Reading a nanobody interface with protein GntX

The target, protein GntX from Paraglaciecola, possibly a single domain of it: MHLGLSQNCLVCKQSSNTSICQYCFDDLTLFDVDRYQHNLMLAPKVNLGLAKVDFPQVLAVADYQWPLAKLLTGLKFSKHIPNAYALADLFVRHCLSSIPVLPQLIIPMPLHKNRYLFRKFNQSIELAKQICKLSQMDMDTSIISRCKSTPAQTDLSAAQRRKNLQNAFAVDKASQLRLQQYQHVALFDDVITTGTTMNCAYLTLRKHNPNLKIDIWSICLTLTR

The starting binder, a nanobody of 121 residues: QVQLQESGGGLVQAGGSLRLSCTYSGQTSNILALGWFRQAPGKERETVATIKVSNGSTQYADAVKGRFTISRDNAKDTVYLEMNSLKPEDTAVYYCASRSLNNEGRLVDNWGQGTQVTVSS

Predicted starting complex, target first:
Amino acid sequence: MHLGLSQNCLVCKQSSNTSICQYCFDDLTLFDVDRYQHNLMLAPKVNLGLAKVDFPQVLAVADYQWPLAKLLTGLKFSKHIPNAYALADLFVRHCLSSIPVLPQLIIPMPLHKNRYLFRKFNQSIELAKQICKLSQMDMDTSIISRCKSTPAQTDLSAAQRRKNLQNAFAVDKASQLRLQQYQHVALFDDVITTGTTMNCAYLTLRKHNPNLKIDIWSICLTLTR
Amino acid sequence: QVQLQESGGGLVQAGGSLRLSCTYSGQTSNILALGWFRQAPGKERETVATIKVSNGSTQYADAVKGRFTISRDNAKDTVYLEMNSLKPEDTAVYYCASRSLNNEGRLVDNWGQGTQVTVSS
Repeated sequence: MHLGLSQNCLVCKQSSNTSICQYCFDDLTLFDVDRYQHNLMLAPKVNLGLAKVDFPQVLAVADYQWPLAKLLTGLKFSKHIPNAYALADLFVRHCLSSIPVLPQLIIPMPLHKNRYLFRKFNQSIELAKQICKLSQMDMDTSIISRCKSTPAQTDLSAAQRRKNLQNAFAVDKASQLRLQQYQHVALFDDVITTGTTMNCAYLTLRKHNPNLKIDIWSICLTLTR
Repeated sequence: QVQLQESGGGLVQAGGSLRLSCTYSGQTSNILALGWFRQAPGKERETVATIKVSNGSTQYADAVKGRFTISRDNAKDTVYLEMNSLKPEDTAVYYCASRSLNNEGRLVDNWGQGTQVTVSS
């Protein structure tokens, strides 16, 4: 597919030969993934923000800020699908191009079950779909599911919140069999903030395949929240 | 499509040095990264070293850090692997590989046919 045809920039809406015009692209401040050997947990600002997680590795394009935040918001709330391609292309070129061995499988984070019933669009699945197309990786959207509502946090102790999150994800029996055939997967979400939800999914996959190498991927991390 | 041709393999004594070369041709303007990989008999293929085209950033397997150096000569479309302080454990077929974008913008990996390195004790 030729992406250089005349079009409007997805960020500023001005005429552009590319999905993100040079002016908006120049405003990007990307993580130096090469300096940190494709593991941003080695970056002090990222490590500080993710201090309480068990996963040892994370990879992302940039901090959650303009203009990537605008593209993610448009995808999430307006279902602006061209944003998914642009963000996925950026992720593949910036993050995946120099990883020597890519994971066998991308596992996008499932929506909470109640949200899925009211909103059928999962932006992380759409992003992962585009990443798979560009990188020729496989995707599995059903291997892990989110199976119950999380009670309001103001009613729970810290210990009760941790226990509820530990049970928030499930890998059913058929999915456990599929998971055993992999040695290396990527768990993917559009934005990682505190990492709490991602950590629970990570631990759930580890429980069912303790030898599995699990990369943690997202488009953005939130460094200042 | 990118074509890759390795050379420079051979027999060397433990503690010795060897330089592998890999020339690449074809659609070379779309190459994003180059690398050396190796496969010993009965073992899985493993990464040795990689170099990113855009900024020259290198990565090395732990087993070769401090002993091997990857480098690239843009004028000759060639990537090298300088191997020093060689050990019998370094004995393997060494493969050159590229990661590039095809005309559809998708990642494609291309591999050379390999060159044998044998380190005698």

The site combines helical and loop residues of the target. One stretch runs from Asp32 to His38, another from Tyr85 through Ser97 into a loop bearing Ile99, Pro100 and Leu102, and a third from Lys133 to Gln136. The nanobody meets it with all three binding loops, CDR1 to CDR3, and some framework. Residues are numbered sequentially along each chain, not by an antibody scheme.

No binding measurements enter here: every structure and every effect is a prediction. Each mutant is built on the best design so far, the incumbent, and compared with it.

We begin with lysine in place of the binder's Arg99, in CDR3. The arginine hydrogen bonds to the backbone of target Leu96 and Ile99 and lies against Ser97 and Leu102. The swap is predicted to destabilize the complex, and the starting design remains the incumbent. Lysine keeps only the contact with Ser97. Both residues are positive, so charge alone seems insufficient. Arginine's flat guanidinium group can donate hydrogen bonds in several directions, probably bridging backbone oxygens that lysine's shorter side chain cannot span.

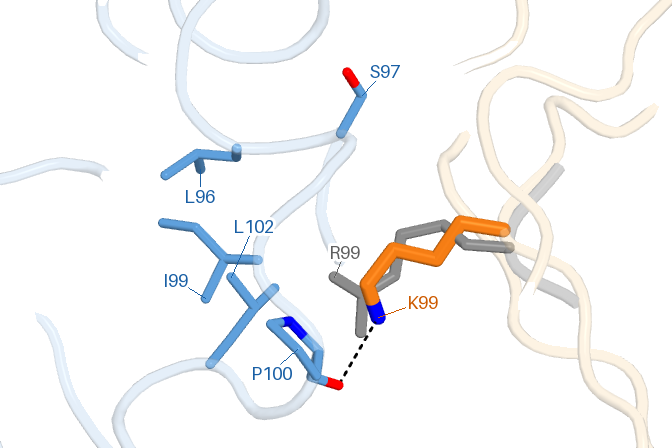
Lysine in place of Arg99 near target Leu96, Ser97, Ile99 and Leu102, with the old side chain gray, the new one orange and target residues blue. Each close-up shows one of several predicted models, with close polar atoms joined by dashes; the description keeps to bonds found in a majority of the models.

Next comes aspartate in place of Ser54, a CDR2 residue with no lasting target contact. This mutant is a better predicted binder and becomes the incumbent. The aspartate makes no lasting contact either, but its neighbors shift. Binder Ser57 takes over from Asn55 in hydrogen bonding to target Asp34, while binder Gln59 rests against target Gln37 and the backbone of binder Tyr60 hydrogen bonds to it. The benefit may be indirect, through the way CDR2 sits.

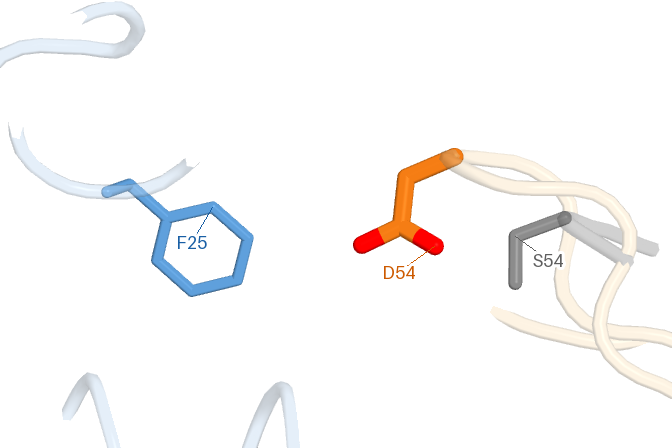
Aspartate in place of Ser54, with target Phe25.

Now consider histidine in place of Leu107, in CDR3. The leucine nestles against target Val92 and Ser135, and its backbone hydrogen bonds to Gln136 and to the backbone of Leu134. The mutant is a far poorer predicted binder and is dropped. No reliable bound arrangement emerges, so there are no new contacts to read. A plausible inference is that a rigid, polar ring suits the surface by Val92 badly and unsettles the backbone pairing too.

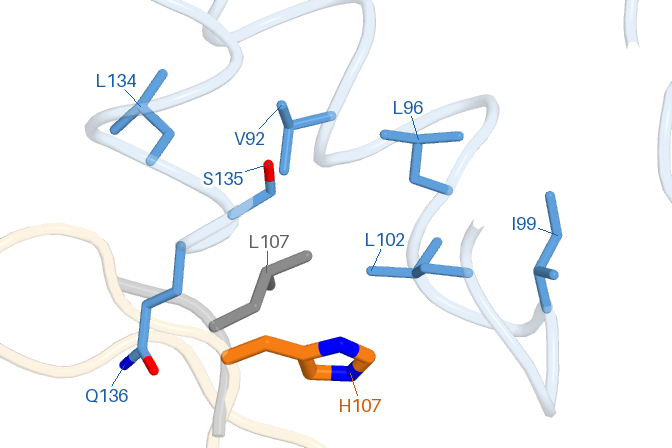
Histidine in place of Leu107, with target Val92, Leu134, Ser135 and Gln136.

Two CDR3 swaps arrive together: serine in place of Asn103 and arginine in place of Gly105. The asparagine has no persistent target contact, and the glycine only grazes target Leu134. The pair is predicted to stabilize the complex, and both pass into the new incumbent. Ser103 still holds nothing steadily, whereas Arg105 hydrogen bonds to target Tyr85 and forms a salt bridge with Asp89. Binder Leu32 also gains contact with target Arg93. A long positive side chain reaching an acidic one is an attractive explanation, but neither swap is tested alone, so the credit cannot be divided.

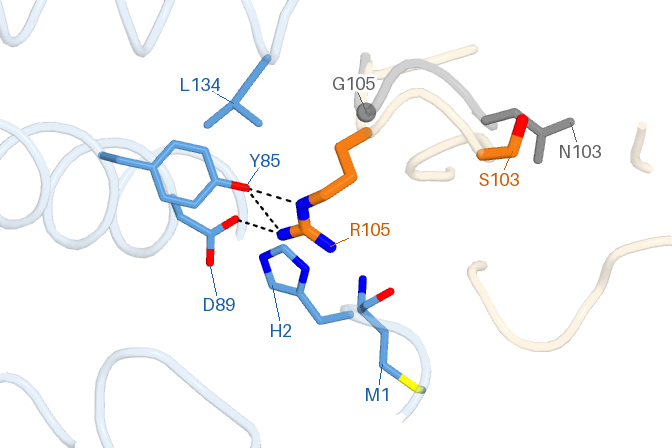
Serine in place of Asn103 and arginine in place of Gly105, with target Tyr85, Asp89 and Leu134.

Take valine in place of the binder's Ala33, a CDR1 residue resting on target Ser98. Predicted binding is essentially unchanged, and the incumbent keeps its alanine. Valine touches both Ser97 and Ser98, and binder Arg99 adds hydrogen bonds to the backbone of target Ser97 and Pro100. There seems to be room for a slightly larger side chain, but additional contacts need not bring a net gain.

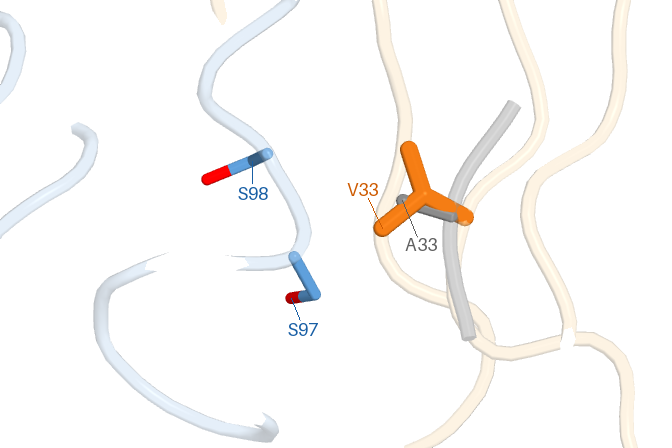
Valine in place of Ala33, with target Ser97 and Ser98.

In CDR2, the next mutant has arginine in place of Ser57, which lies against target Asp34. It is predicted to destabilize the complex greatly, so serine stays. The arginine still touches Asp34 and even forms a salt bridge with target Asp32, while binder Leu32 loses target Arg93. These contacts do not explain so large a loss. An exposed salt bridge may simply repay little of the cost of stripping water from its charges and fixing a long side chain.

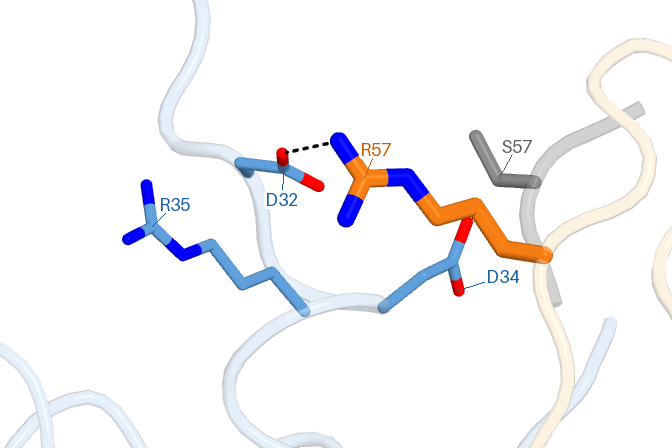
Arginine in place of Ser57, with target Asp32, Asp34 and Arg35.

Return to the binder's Arg99, with its hydrogen bonds to the backbone of target Leu96 and Ile99, and put tryptophan in its place. The result is a much poorer predicted binder, and the incumbent stands. The complex has no dependable predicted geometry. Tryptophan does carry a hydrogen bond donor, but on a broad, rigid ring that probably cannot reach where arginine does.

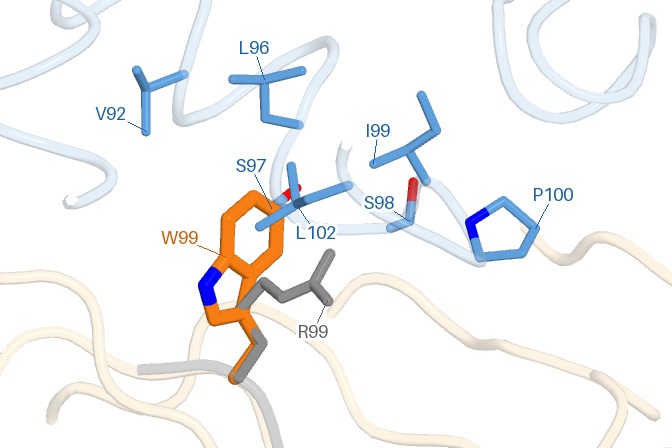
Tryptophan in place of Arg99, laid onto the incumbent's pose beside target Leu96, Ile99 and Leu102.

Another CDR2 mutant has phenylalanine in place of Thr50, which in the incumbent merely brushes target Asp34 and Ser98. This is a poorer predicted binder and is not kept. The ring settles against target Ser98 and Pro100, and binder Arg99, Arg106 and Leu107 each gain a contact. However, binder Leu32 loses target Arg93, binder Ala33 loses Ser98, and binder Lys52 loses a hydrogen bond to the backbone of His94. The added bulk appears to make its contacts at its neighbors' expense.

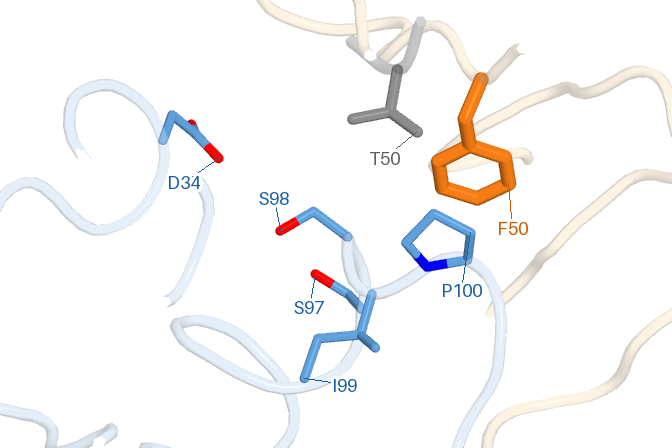
Phenylalanine in place of Thr50, with target Asp34, Ser98 and Pro100.

Now put leucine in place of the binder's Arg99, which besides hydrogen bonding leans on target Ser97 and Leu102. Predicted stability falls sharply, and arginine is retained. The mutant finds no convincing placement on the target. Leucine offers hydrocarbon but no side-chain donor, which suggests that nonpolar contact alone cannot hold this spot.

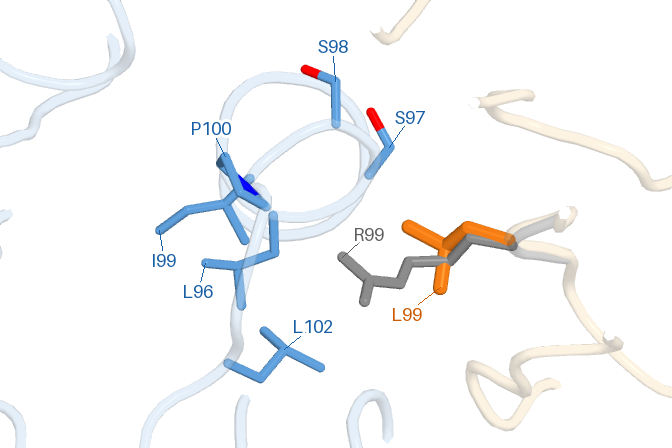
Leucine in place of Arg99, laid onto the incumbent's pose beside target Leu96, Ser97, Ile99 and Leu102.

Glycine in place of the same Arg99 removes the side chain that reaches target Leu96, Ser97, Ile99 and Leu102. This mutant is a far poorer predicted binder and is discarded. Its position on the target is uncertain. Since glycine has no side chain to clash, crowding cannot be the whole story at this position; the arginine evidently contributes something of its own.

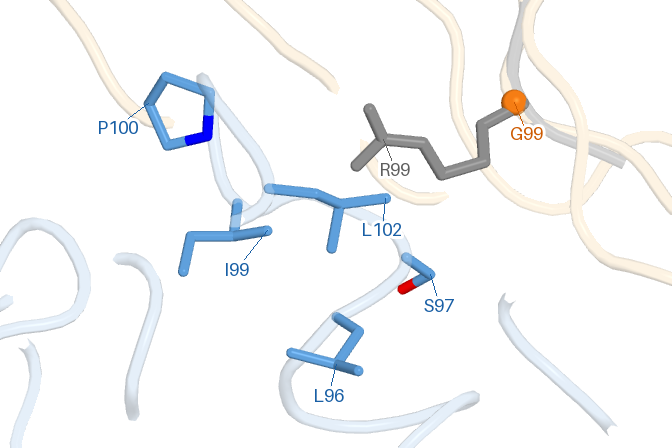
Glycine in place of Arg99, laid onto the incumbent's pose beside target Leu96, Ser97, Ile99 and Leu102.

Serine in place of the binder's Arg99 sets a small hydroxyl where the arginine extends to the backbone of target Leu96 and Ile99. The swap is predicted to destabilize the complex severely, leaving the incumbent as it is. Again no trustworthy complex emerges. Serine can donate a hydrogen bond, but is presumably much too short to deliver it.

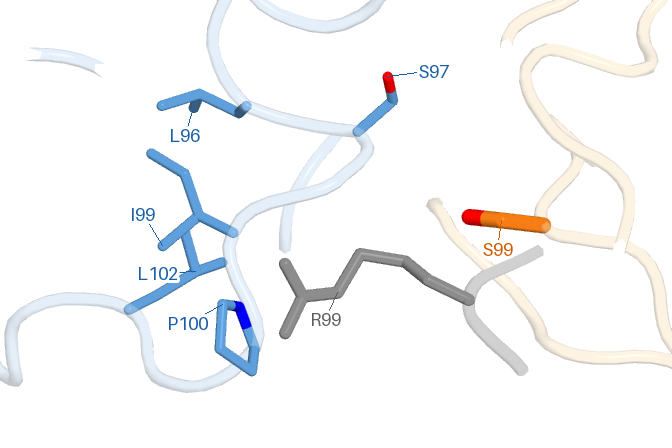
Serine in place of Arg99, with target Leu96, Ser97, Ile99 and Leu102.

Tyrosine in place of the binder's Arg99 offers a hydroxyl on a longer frame to those same target backbone groups. It makes a much poorer predicted binder and is set aside, with no well-defined bound arrangement. Taken together, the swaps here suggest a need for reach, positive charge and several donors at once. Lysine, which comes closest to arginine, loses least.

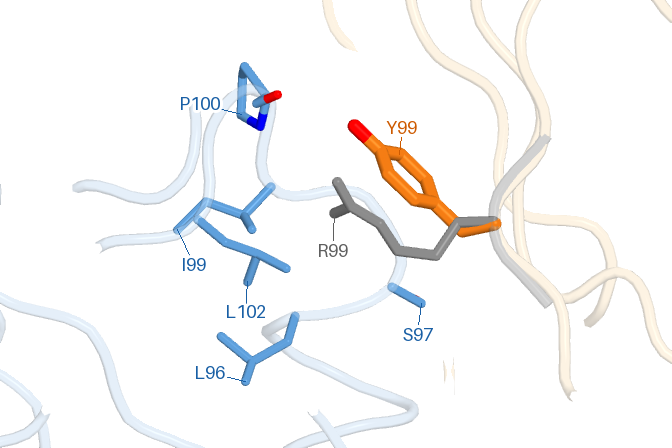
Tyrosine in place of Arg99, laid onto the incumbent's pose beside target Leu96, Ile99 and Leu102.

Moving to CDR1, we have threonine in place of the binder's Leu32, which lies against target Arg93 and Ser97. The predicted complex is greatly destabilized, and leucine stays. Threonine touches Ser97 and hydrogen bonds to its backbone, but misses Arg93. Binder Thr50, Asn55 and Arg105 gain contacts, while Lys52 loses its bond to the backbone of target His94, Gln59 loses target Asp34, and Tyr60 loses target Gln37. Such scattered changes suggest that the shorter side chain lets the whole binder shift.

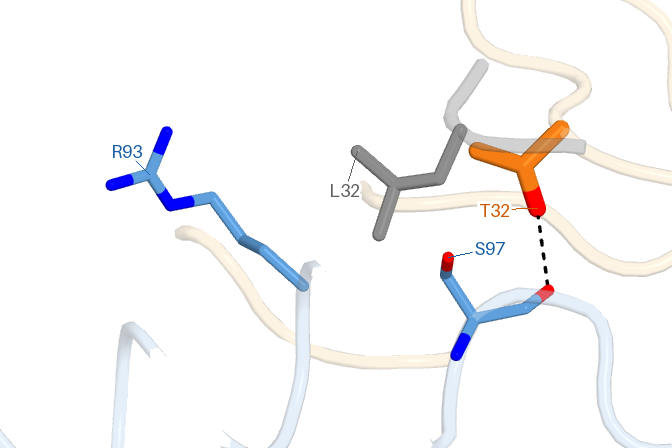
Threonine in place of Leu32, with target Arg93 and Ser97.

Consider glutamine in place of Lys52, in CDR2. The lysine forms a salt bridge with target Asp34, hydrogen bonds to the backbone of His94 and touches Ser98. The mutant is a far poorer predicted binder and is not carried forward. No binding geometry can be assigned with confidence. Glutamine is polar but shorter and neutral, so the likely loss is a charged tip that serves Asp34 and His94 together.

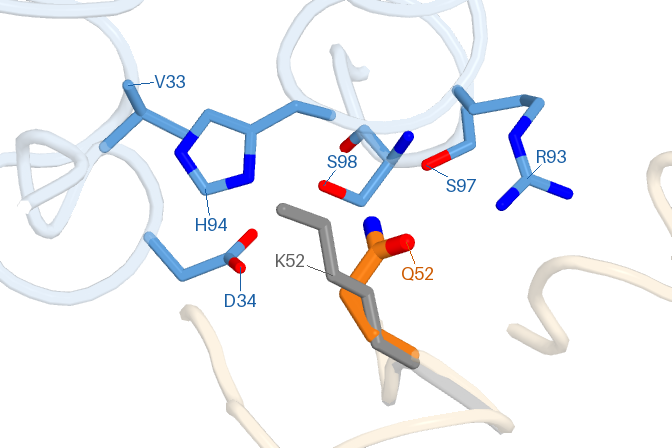
Glutamine in place of Lys52, laid onto the incumbent's pose beside target Asp34, His94 and Ser98.

Isoleucine in place of the binder's Leu32 presents the same atoms, differently branched, where leucine meets target Arg93 and Ser97. It is predicted to destabilize the complex by a large margin, and the incumbent holds. Isoleucine keeps only Ser97; binder Ala33 loses target Ser98, and binder Phe37 gains target Pro100. Isoleucine and threonine both branch right beside the backbone, so that shape may fit badly here regardless of polarity. The contact changes alone seem small for such a drop.

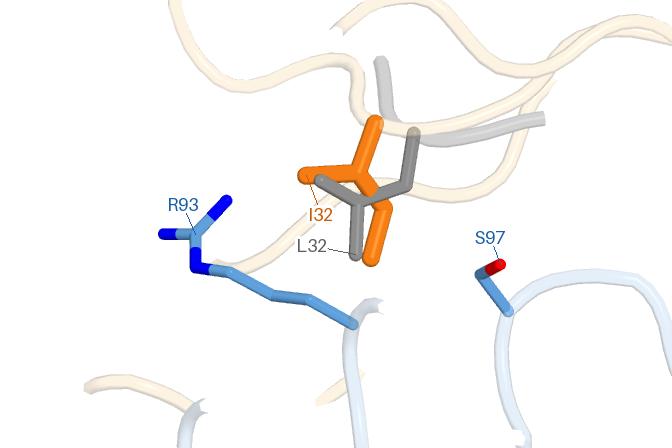
Isoleucine in place of Leu32, with target Arg93 and Ser97.

Back in CDR3, take phenylalanine in place of Leu101, which touches target Arg93. This mutant is a better predicted binder and takes over as the incumbent. The ring keeps Arg93 and adds target Val92 and Leu134, probably covering a nonpolar patch between two helices that leucine cannot span. Binder Leu32 loses its contact with Arg93 here too, so that loss by itself is unlikely to explain the results at position 32.

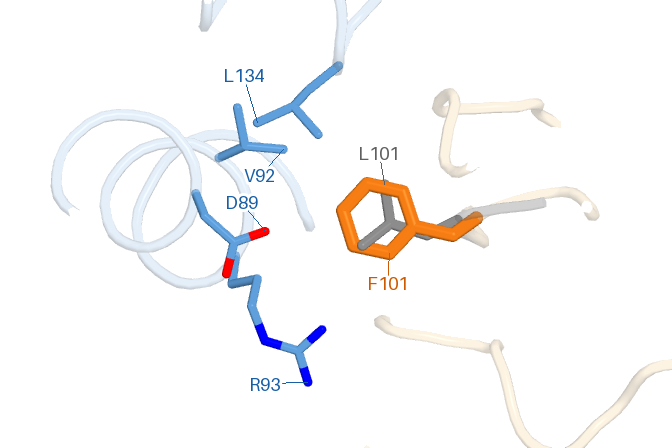
Phenylalanine in place of Leu101, with target Val92, Arg93 and Leu134.

Then comes glutamine in place of that Phe101, whose ring covers target Val92, Arg93 and Leu134. Predicted stability drops steeply, and phenylalanine is kept. Glutamine makes only glancing contact with target Asp89. Binder Lys52 stops leaning on target His94, Ser57 loses its hydrogen bond to target Asp34, and Arg105 loses target Leu134. The order of phenylalanine, then leucine, then glutamine fits a patch that rewards broad nonpolar surface.

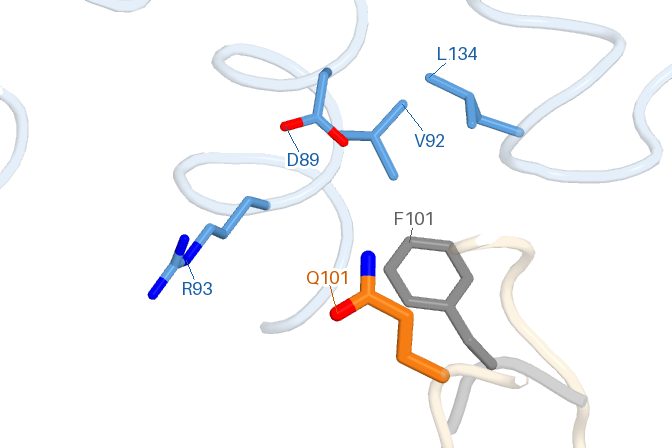
Glutamine in place of Phe101, with target Asp89, Val92, Arg93 and Leu134.

The best design overall carries aspartate in place of Ser54, phenylalanine in place of Leu101, serine in place of Asn103 and arginine in place of Gly105. It is a far better predicted binder than the start, with a confidently modelled interface.

Its sequence: QVQLQESGGGLVQAGGSLRLSCTYSGQTSNILALGWFRQAPGKERETVATIKVDNGSTQYADAVKGRFTISRDNAKDTVYLEMNSLKPEDTAVYYCASRSFNSERRLVDNWGQGTQVTVSS

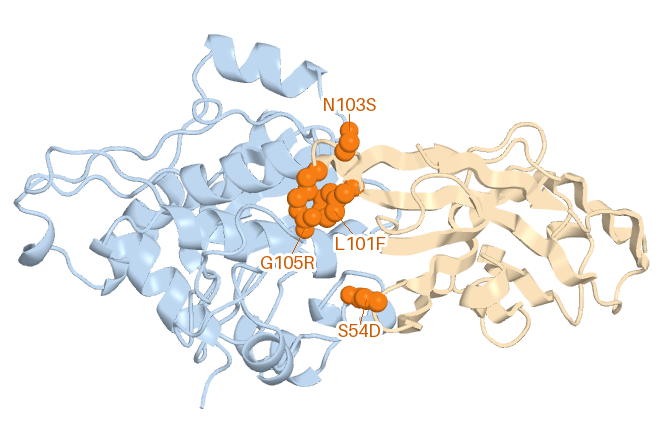
The whole final complex, with the target pale blue, the binder pale orange and side chains that differ from the start as orange spheres.

What does this target want from a binder? The predictions favor arginine at binder position 99, reaching the backbone of target Leu96 and Ile99, and lysine at 52, engaging target Asp34 and His94. They favor an aromatic ring at 101 over target Val92, Arg93 and Leu134, leucine at 107 beside target Val92 and Ser135, and leucine at 32 against target Ser97. Aspartate at 54 seems to help indirectly, and arginine at 105, facing target Tyr85 and Asp89, is favored in company with serine at 103. Position 33 accepts alanine or valine.

The predictions argue against replacing binder Arg99, even with lysine, and against neutralizing Lys52. They also disfavor polar side chains at 101 and 107, branching next to the backbone at 32, and bulky residues at 50 and 57, even when these make new contacts of their own.